Designing a Helical Minibinder for a Bdellovibrio Helicase

The target, a Bdellovibrio helicase sequence that may represent a single domain, posed a problem of mixed chemistry. Its site combined a helix and neighbouring loops, where nonpolar side chains lay among charged groups and backbone amides. A 63-residue binder had to cover the former without depriving the latter of polar partners. All structures and binding effects below, however plausible, were computed rather than measured.

Target: MKRSNELLPFTSDGCSMSPNGTPKEPEAFLQCCVRHDYHYWQGGTVEQKAGADEELRSCISNASDKKTGDLYWVGVRVGGGPEFKTPFRWGYGWRQHRGYDALSADEEEQVFTKTKDIDWDGIYRSLKK

Starting binder: SEEELEEMIVYFLKHMPDKLKDQGADKEKVKKILKVVIRGIKEVFGDKDEIKSAIKKVEKYIN

In silico complex, binder last:
């Protein structure tokens, strides 16, 4: 059966536009950003992006403080949209660009299958230097 | 504290151009993204002295 789009394996650069932490704790936000990248990799509707961005905001607020969470949120809220066509844009895991289209049943199945193959420990090892 | 916020904003903005270039953004795209991010920072945090100071420090660096 021919698929209309293809999901590439999950990759993460950590916090794509911003530091992975603070000067004192340079990896403090790494887990927050990798989880956010996971949502961006699979993409979806604009409401799902808003939810992913709020999750990042909350995660960083808990790792540091509310103002730092708000700062990172601003970055992804205004800079992470698919219109900039960056390698870290919303929906970056798909071979064909999707904008804010909802995932089809086939696309959701690809996310599920590829998620099982993620080497989380390998990703974190590669980002910690 | 207000000094910590200013430091964090400078740190955040200072690293953004290199991070964007490492991801393949050209100079024009870097400037466009920075402009919208700075506008967003002012809208969320207000146009306070520590925000103005942080932005000014970054502008000197980027030129």

Step 1. The binder mutations F12->Y + F45->V replaced a first-helix ring touching target S18, L71 and Y72 and a second-helix ring touching target K67, D70 and L71. In silico, affinity declined relative to the starting design, which remained the current lead. The binder shifted, placing Y12 against target V78, G79 and F84, and V45 against target V74. Losing both rings' hold on target L71 probably contributed.

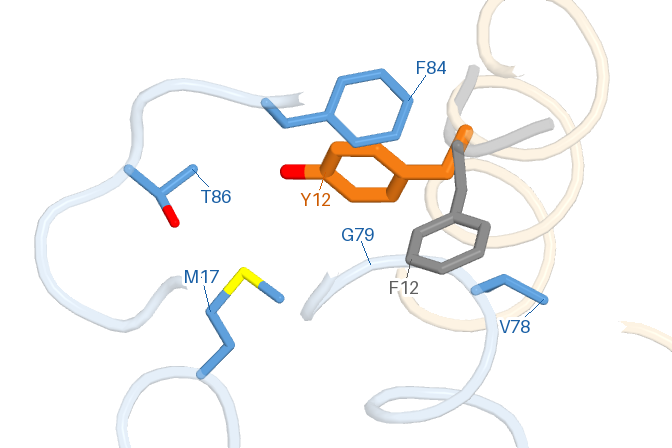
F12->Y near target V78, G79 and F84, with the old binder laid onto the new pose (old side chain gray, new one orange, target residues blue). Here and below, any dashes link polar atoms that lie close in one sampled model; the discussion ignores those that don't recur across predictions.

Step 2. L5->I + V36->L altered residues lying against target K67 and V78, respectively. Our model estimated that the pair boosted binding, and it became the current lead. Both kept their partners, while binder K29 gained contact with target F84. The longer leucine may have fitted target V78 better, though neither mutation was tested alone.

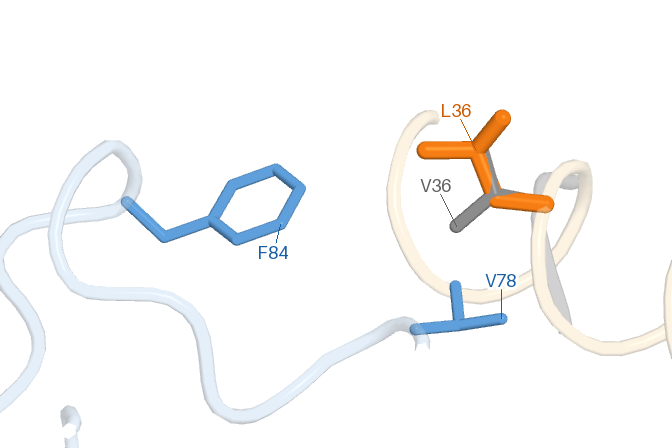
V36->L beside target V78 and F84.

Step 3. K19->R + K32->E + G40->E + F45->G came next. K19 had hydrogen-bonded to the backbone of target C15 and S18, K32 had touched target F84, G40 had grazed target V74, and F45 had covered the target helix. Relative to the current lead, predicted binding was far worse. R19 formed a salt bridge with target D13 and E40 reached target V74 and V78, but E32 and G45 had no lasting partners. The lost packing plausibly outweighed these gains.

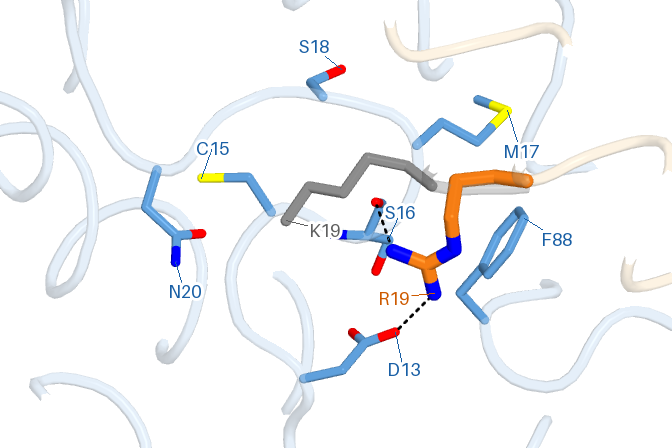
K19->R among target D13, S16 and M17.

Step 4. I5->F + I33->L changed residues touching target K67 and F84. The pair was scored as a probably neutral change and was not kept. F5 still met target K67, and L33 added target M17. Binder H15 took over from K19 in bonding to the target S18 backbone, suggesting an exchange with little net gain.

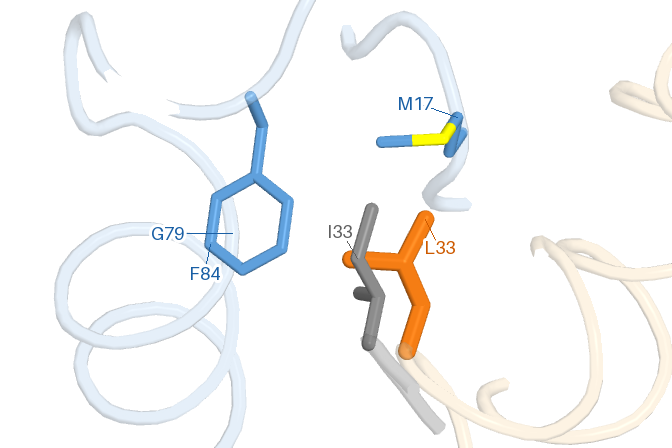
I33->L near target M17 and F84.

Step 5. F12->V + I41->H replaced two nonpolar residues that shared target L71. The pair was predicted to weaken binding greatly, and no reliable binding arrangement emerged. A smaller side chain and a more polar one may have left this leucine poorly covered.

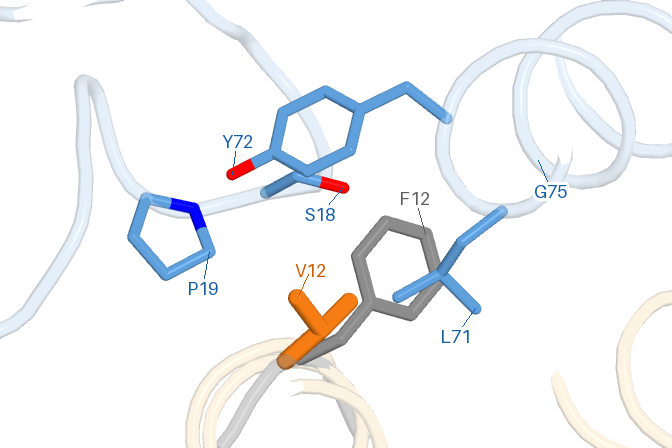
F12->V with target S18, L71 and Y72.

Step 6. L20->R + F45->Y altered a leucine against target M17 and F88 and the ring against target K67, D70 and L71. By prediction, this was likely a large setback. The model could not place the binder with confidence. A charge on a nonpolar patch and an added hydroxyl were both possible causes.

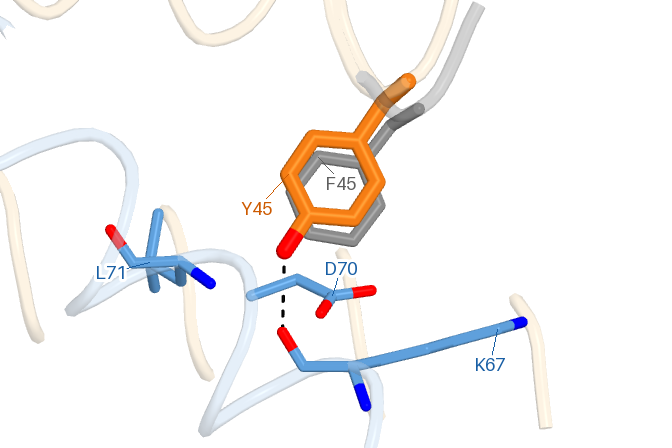
F45->Y with target K67, D70 and L71.

Step 7. I9->M + Y11->L + F12->A + L36->Y changed the partners of target L71 (I9), P19, T22 and P23 (Y11), S18, L71 and Y72 (F12), and V78 (L36). In silico, affinity fell far below that of the current lead, and the binder's position was uncertain. Removing adjacent aromatic rings probably cost much packing, although the other mutations could have contributed.

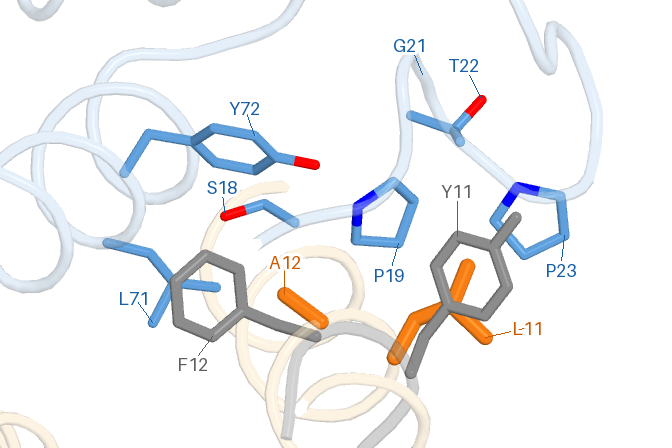
F12->A + Y11->L near target P19, P23, L71 and Y72, with the variant laid onto the earlier design's pose.

Step 8. I5->F + P17->A + I33->L + K35->R revisited the partners of target K67 and F84 and changed two residues without persistent target contacts. Our model estimated a large boost in binding, and all four were carried forward. F5 and L33 kept those partners, binder F12 gained target P19, and binder H15 bonded to the target S16 backbone. Since step 4 had been neutral, the difference lay with A17, R35 or both, though neither held the target. Proline lacks the amide hydrogen a helix needs, so alanine may have steadied the first helix.

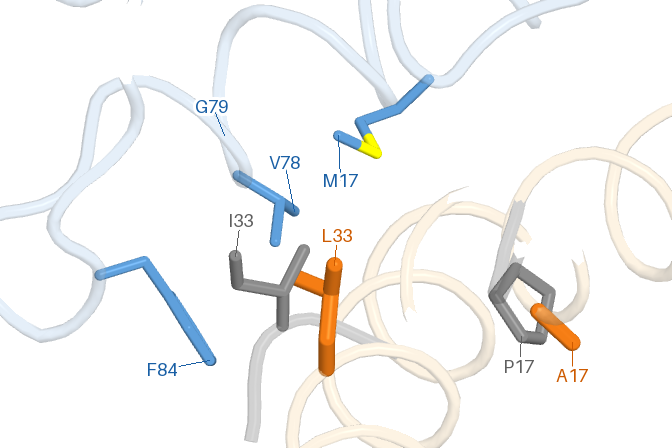
I33->L + P17->A, with target M17, V78 and F84.

Step 9. E7->S + L36->M replaced a residue skimming target P23 and another skimming target V78, E83 and F84. Binding was predicted to be about the same, so the current lead stood. S7 had no regular partner and M36 rested on target V78, apparently an adequate nonpolar substitute.

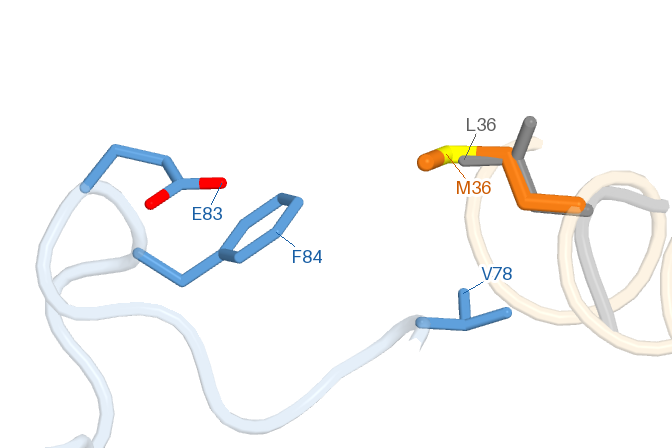
L36->M beside target V78, E83 and F84.

Step 10. L20->I + L33->N + V37->I + F45->Y changed the partners of target M17, F84, V78 and the K67/D70/L71 patch, respectively. The model marked this a probably worse binder. Both isoleucines kept their contacts, but N33 lost target F84. Y45 retained its packing and added hydrogen bonds to the backbone of target K67 and L71. These may not have repaid the cost of burying a hydroxyl, though no mutation could be singled out.

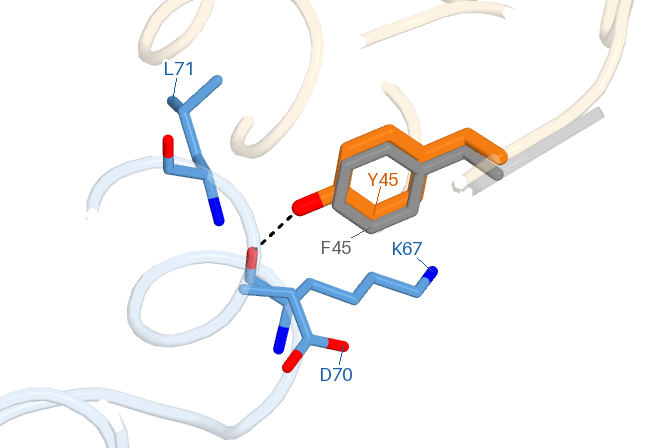
F45->Y against target K67, D70 and L71.

Step 11. H15->F + M16->H + K29->R + L33->A came next. H15 had bonded to the backbone of target S16 and S18, M16 and L33 had touched target M17 and F84, and K29 had lacked a steady partner. The set left predicted binding essentially unchanged and was not adopted. F15 lay against target M17, S18 and P19 without hydrogen bonds, H16 bonded to the target M17 backbone, and R29 and A33 made no sustained contact. Gains and losses may have cancelled.

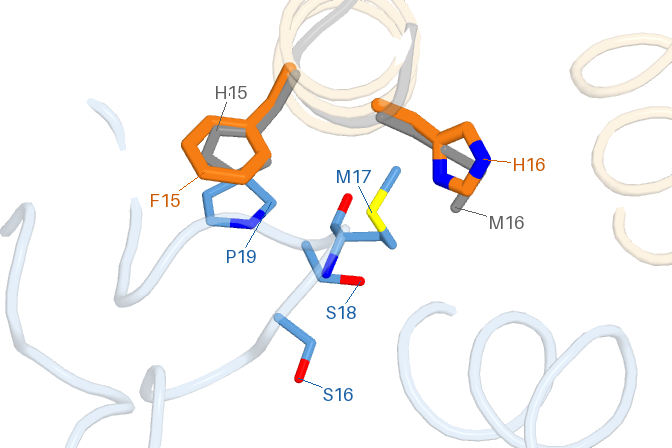
H15->F + M16->H along target S16, M17, S18 and P19.

Step 12. E7->D + V44->Q altered the glutamate grazing target P23 and a valine against target V74. The model judged this a likely improvement, and it became the current lead. D7 stayed clear of the target, while Q44 touched both target V74 and D70. A longer side chain with a polar tip plausibly suited this boundary between nonpolar and charged surface, though D7 may also have mattered.

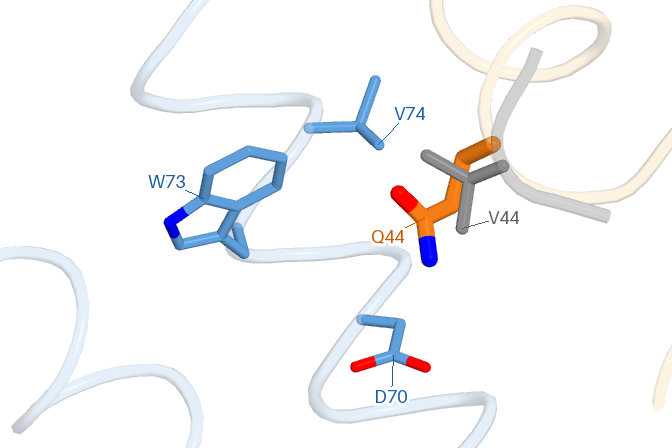
V44->Q beside target D70, W73 and V74.

Step 13. H15->Q + F45->G replaced the rings against target M17, S18 and P19 and against target K67, D70 and L71. In silico, affinity declined relative to the current lead. Q15 kept the hydrogen bond to the target S18 backbone but packed only against target P19, and G45 had no stable contact. The smaller contact surface was the likely cause.

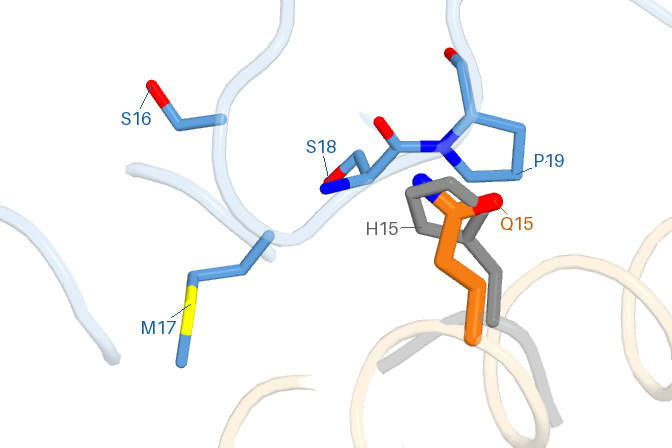
H15->Q near target M17, S18 and P19.

Step 14. F5->H + K29->R changed a ring touching target K67 and L71 and a lysine brushing target E83. Our model estimated little change in binding, and the current lead was retained. H5 touched only target K67, but binder I9 picked up target L71 and R29 bonded to the target E83 backbone, perhaps compensating.

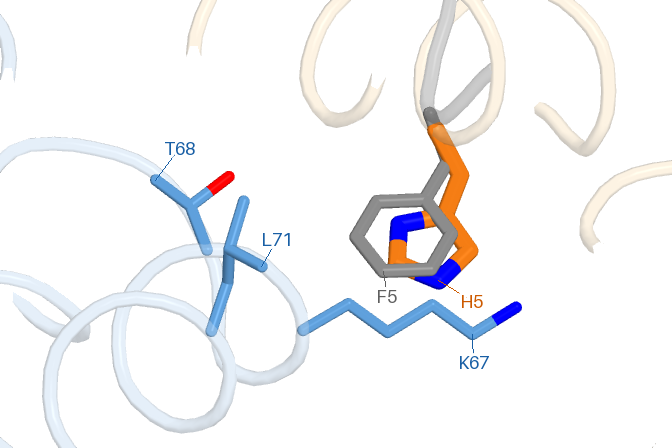
F5->H near target K67, T68 and L71.

Step 15. M8->I + K19->E altered a methionine spanning target T22, T68 and Y72 and a lysine against target M17. Predicted binding roughly matched that of the current lead, which stayed in place. I8 retained only target T22, and E19 still touched target M17. The contacts did not explain why the loss was tolerated.

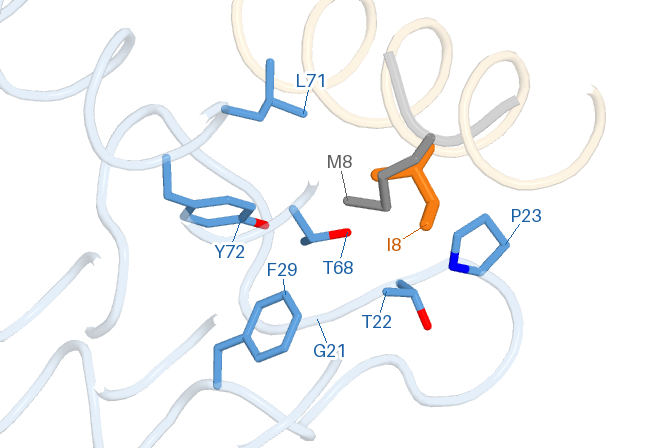
M8->I among target T22, T68 and Y72.

Step 16. M16->L + F45->P changed a partner of target M17 and the ring over target K67, D70 and L71. The model marked this a probably worse binder, and it was not kept. L16 retained its contact, whereas P45 had none that persisted and binder Q44 lost target D70. A new salt bridge from binder E50 to target K67 apparently could not replace the ring, and proline may also have disturbed the helix.

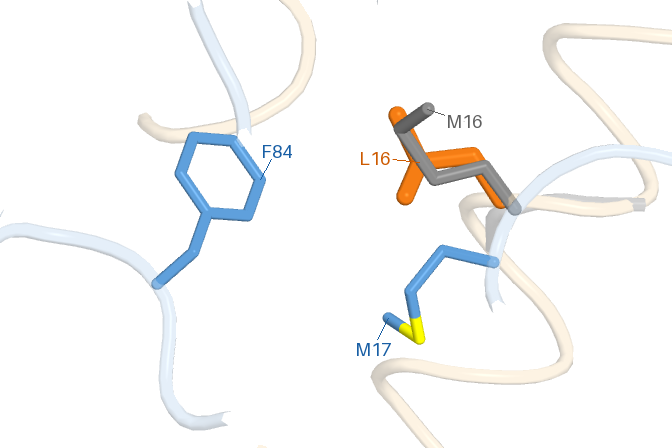
M16->L near target M17 and F84.

The best design, from step 12, carried L5->F + E7->D + P17->A + I33->L + K35->R + V36->L + V44->Q. It had a confidently modelled interface and was predicted to bind far better than the start.

Final binder: SEEEFEDMIVYFLKHMADKLKDQGADKEKVKKLLRLVIRGIKEQFGDKDEIKSAIKKVEKYIN

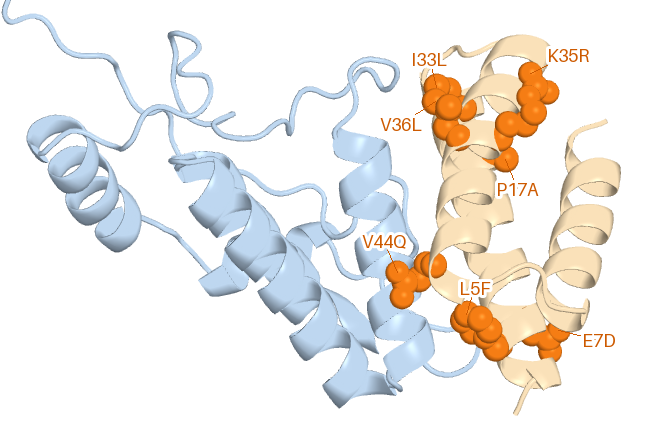
The final complex, with the target pale blue, the binder pale orange and side chains that differ from the start as orange spheres.

For this target, the predictions favored nonpolar cover of target L71 by binder F12, I41 and F45. Every variant that replaced F12 or F45, even with tyrosine, was predicted to bind worse, although each carried other mutations. Binder Y11 covered target P19, T22 and P23, a ring at binder position 15 lay along the target M17 to P19 loop, and nonpolar binder L20 and V37 met target M17 and V78. The favored designs also had leucine or methionine at binder position 36, glutamine at 44, and A17 together with R35. Binder positions 5, 8, 19, 29 and 33 appeared more tolerant. The predictions argued against shrinking the central rings, putting polar groups at binder positions 20 or 41, or trading nonpolar packing for an extra salt bridge or hydrogen bond.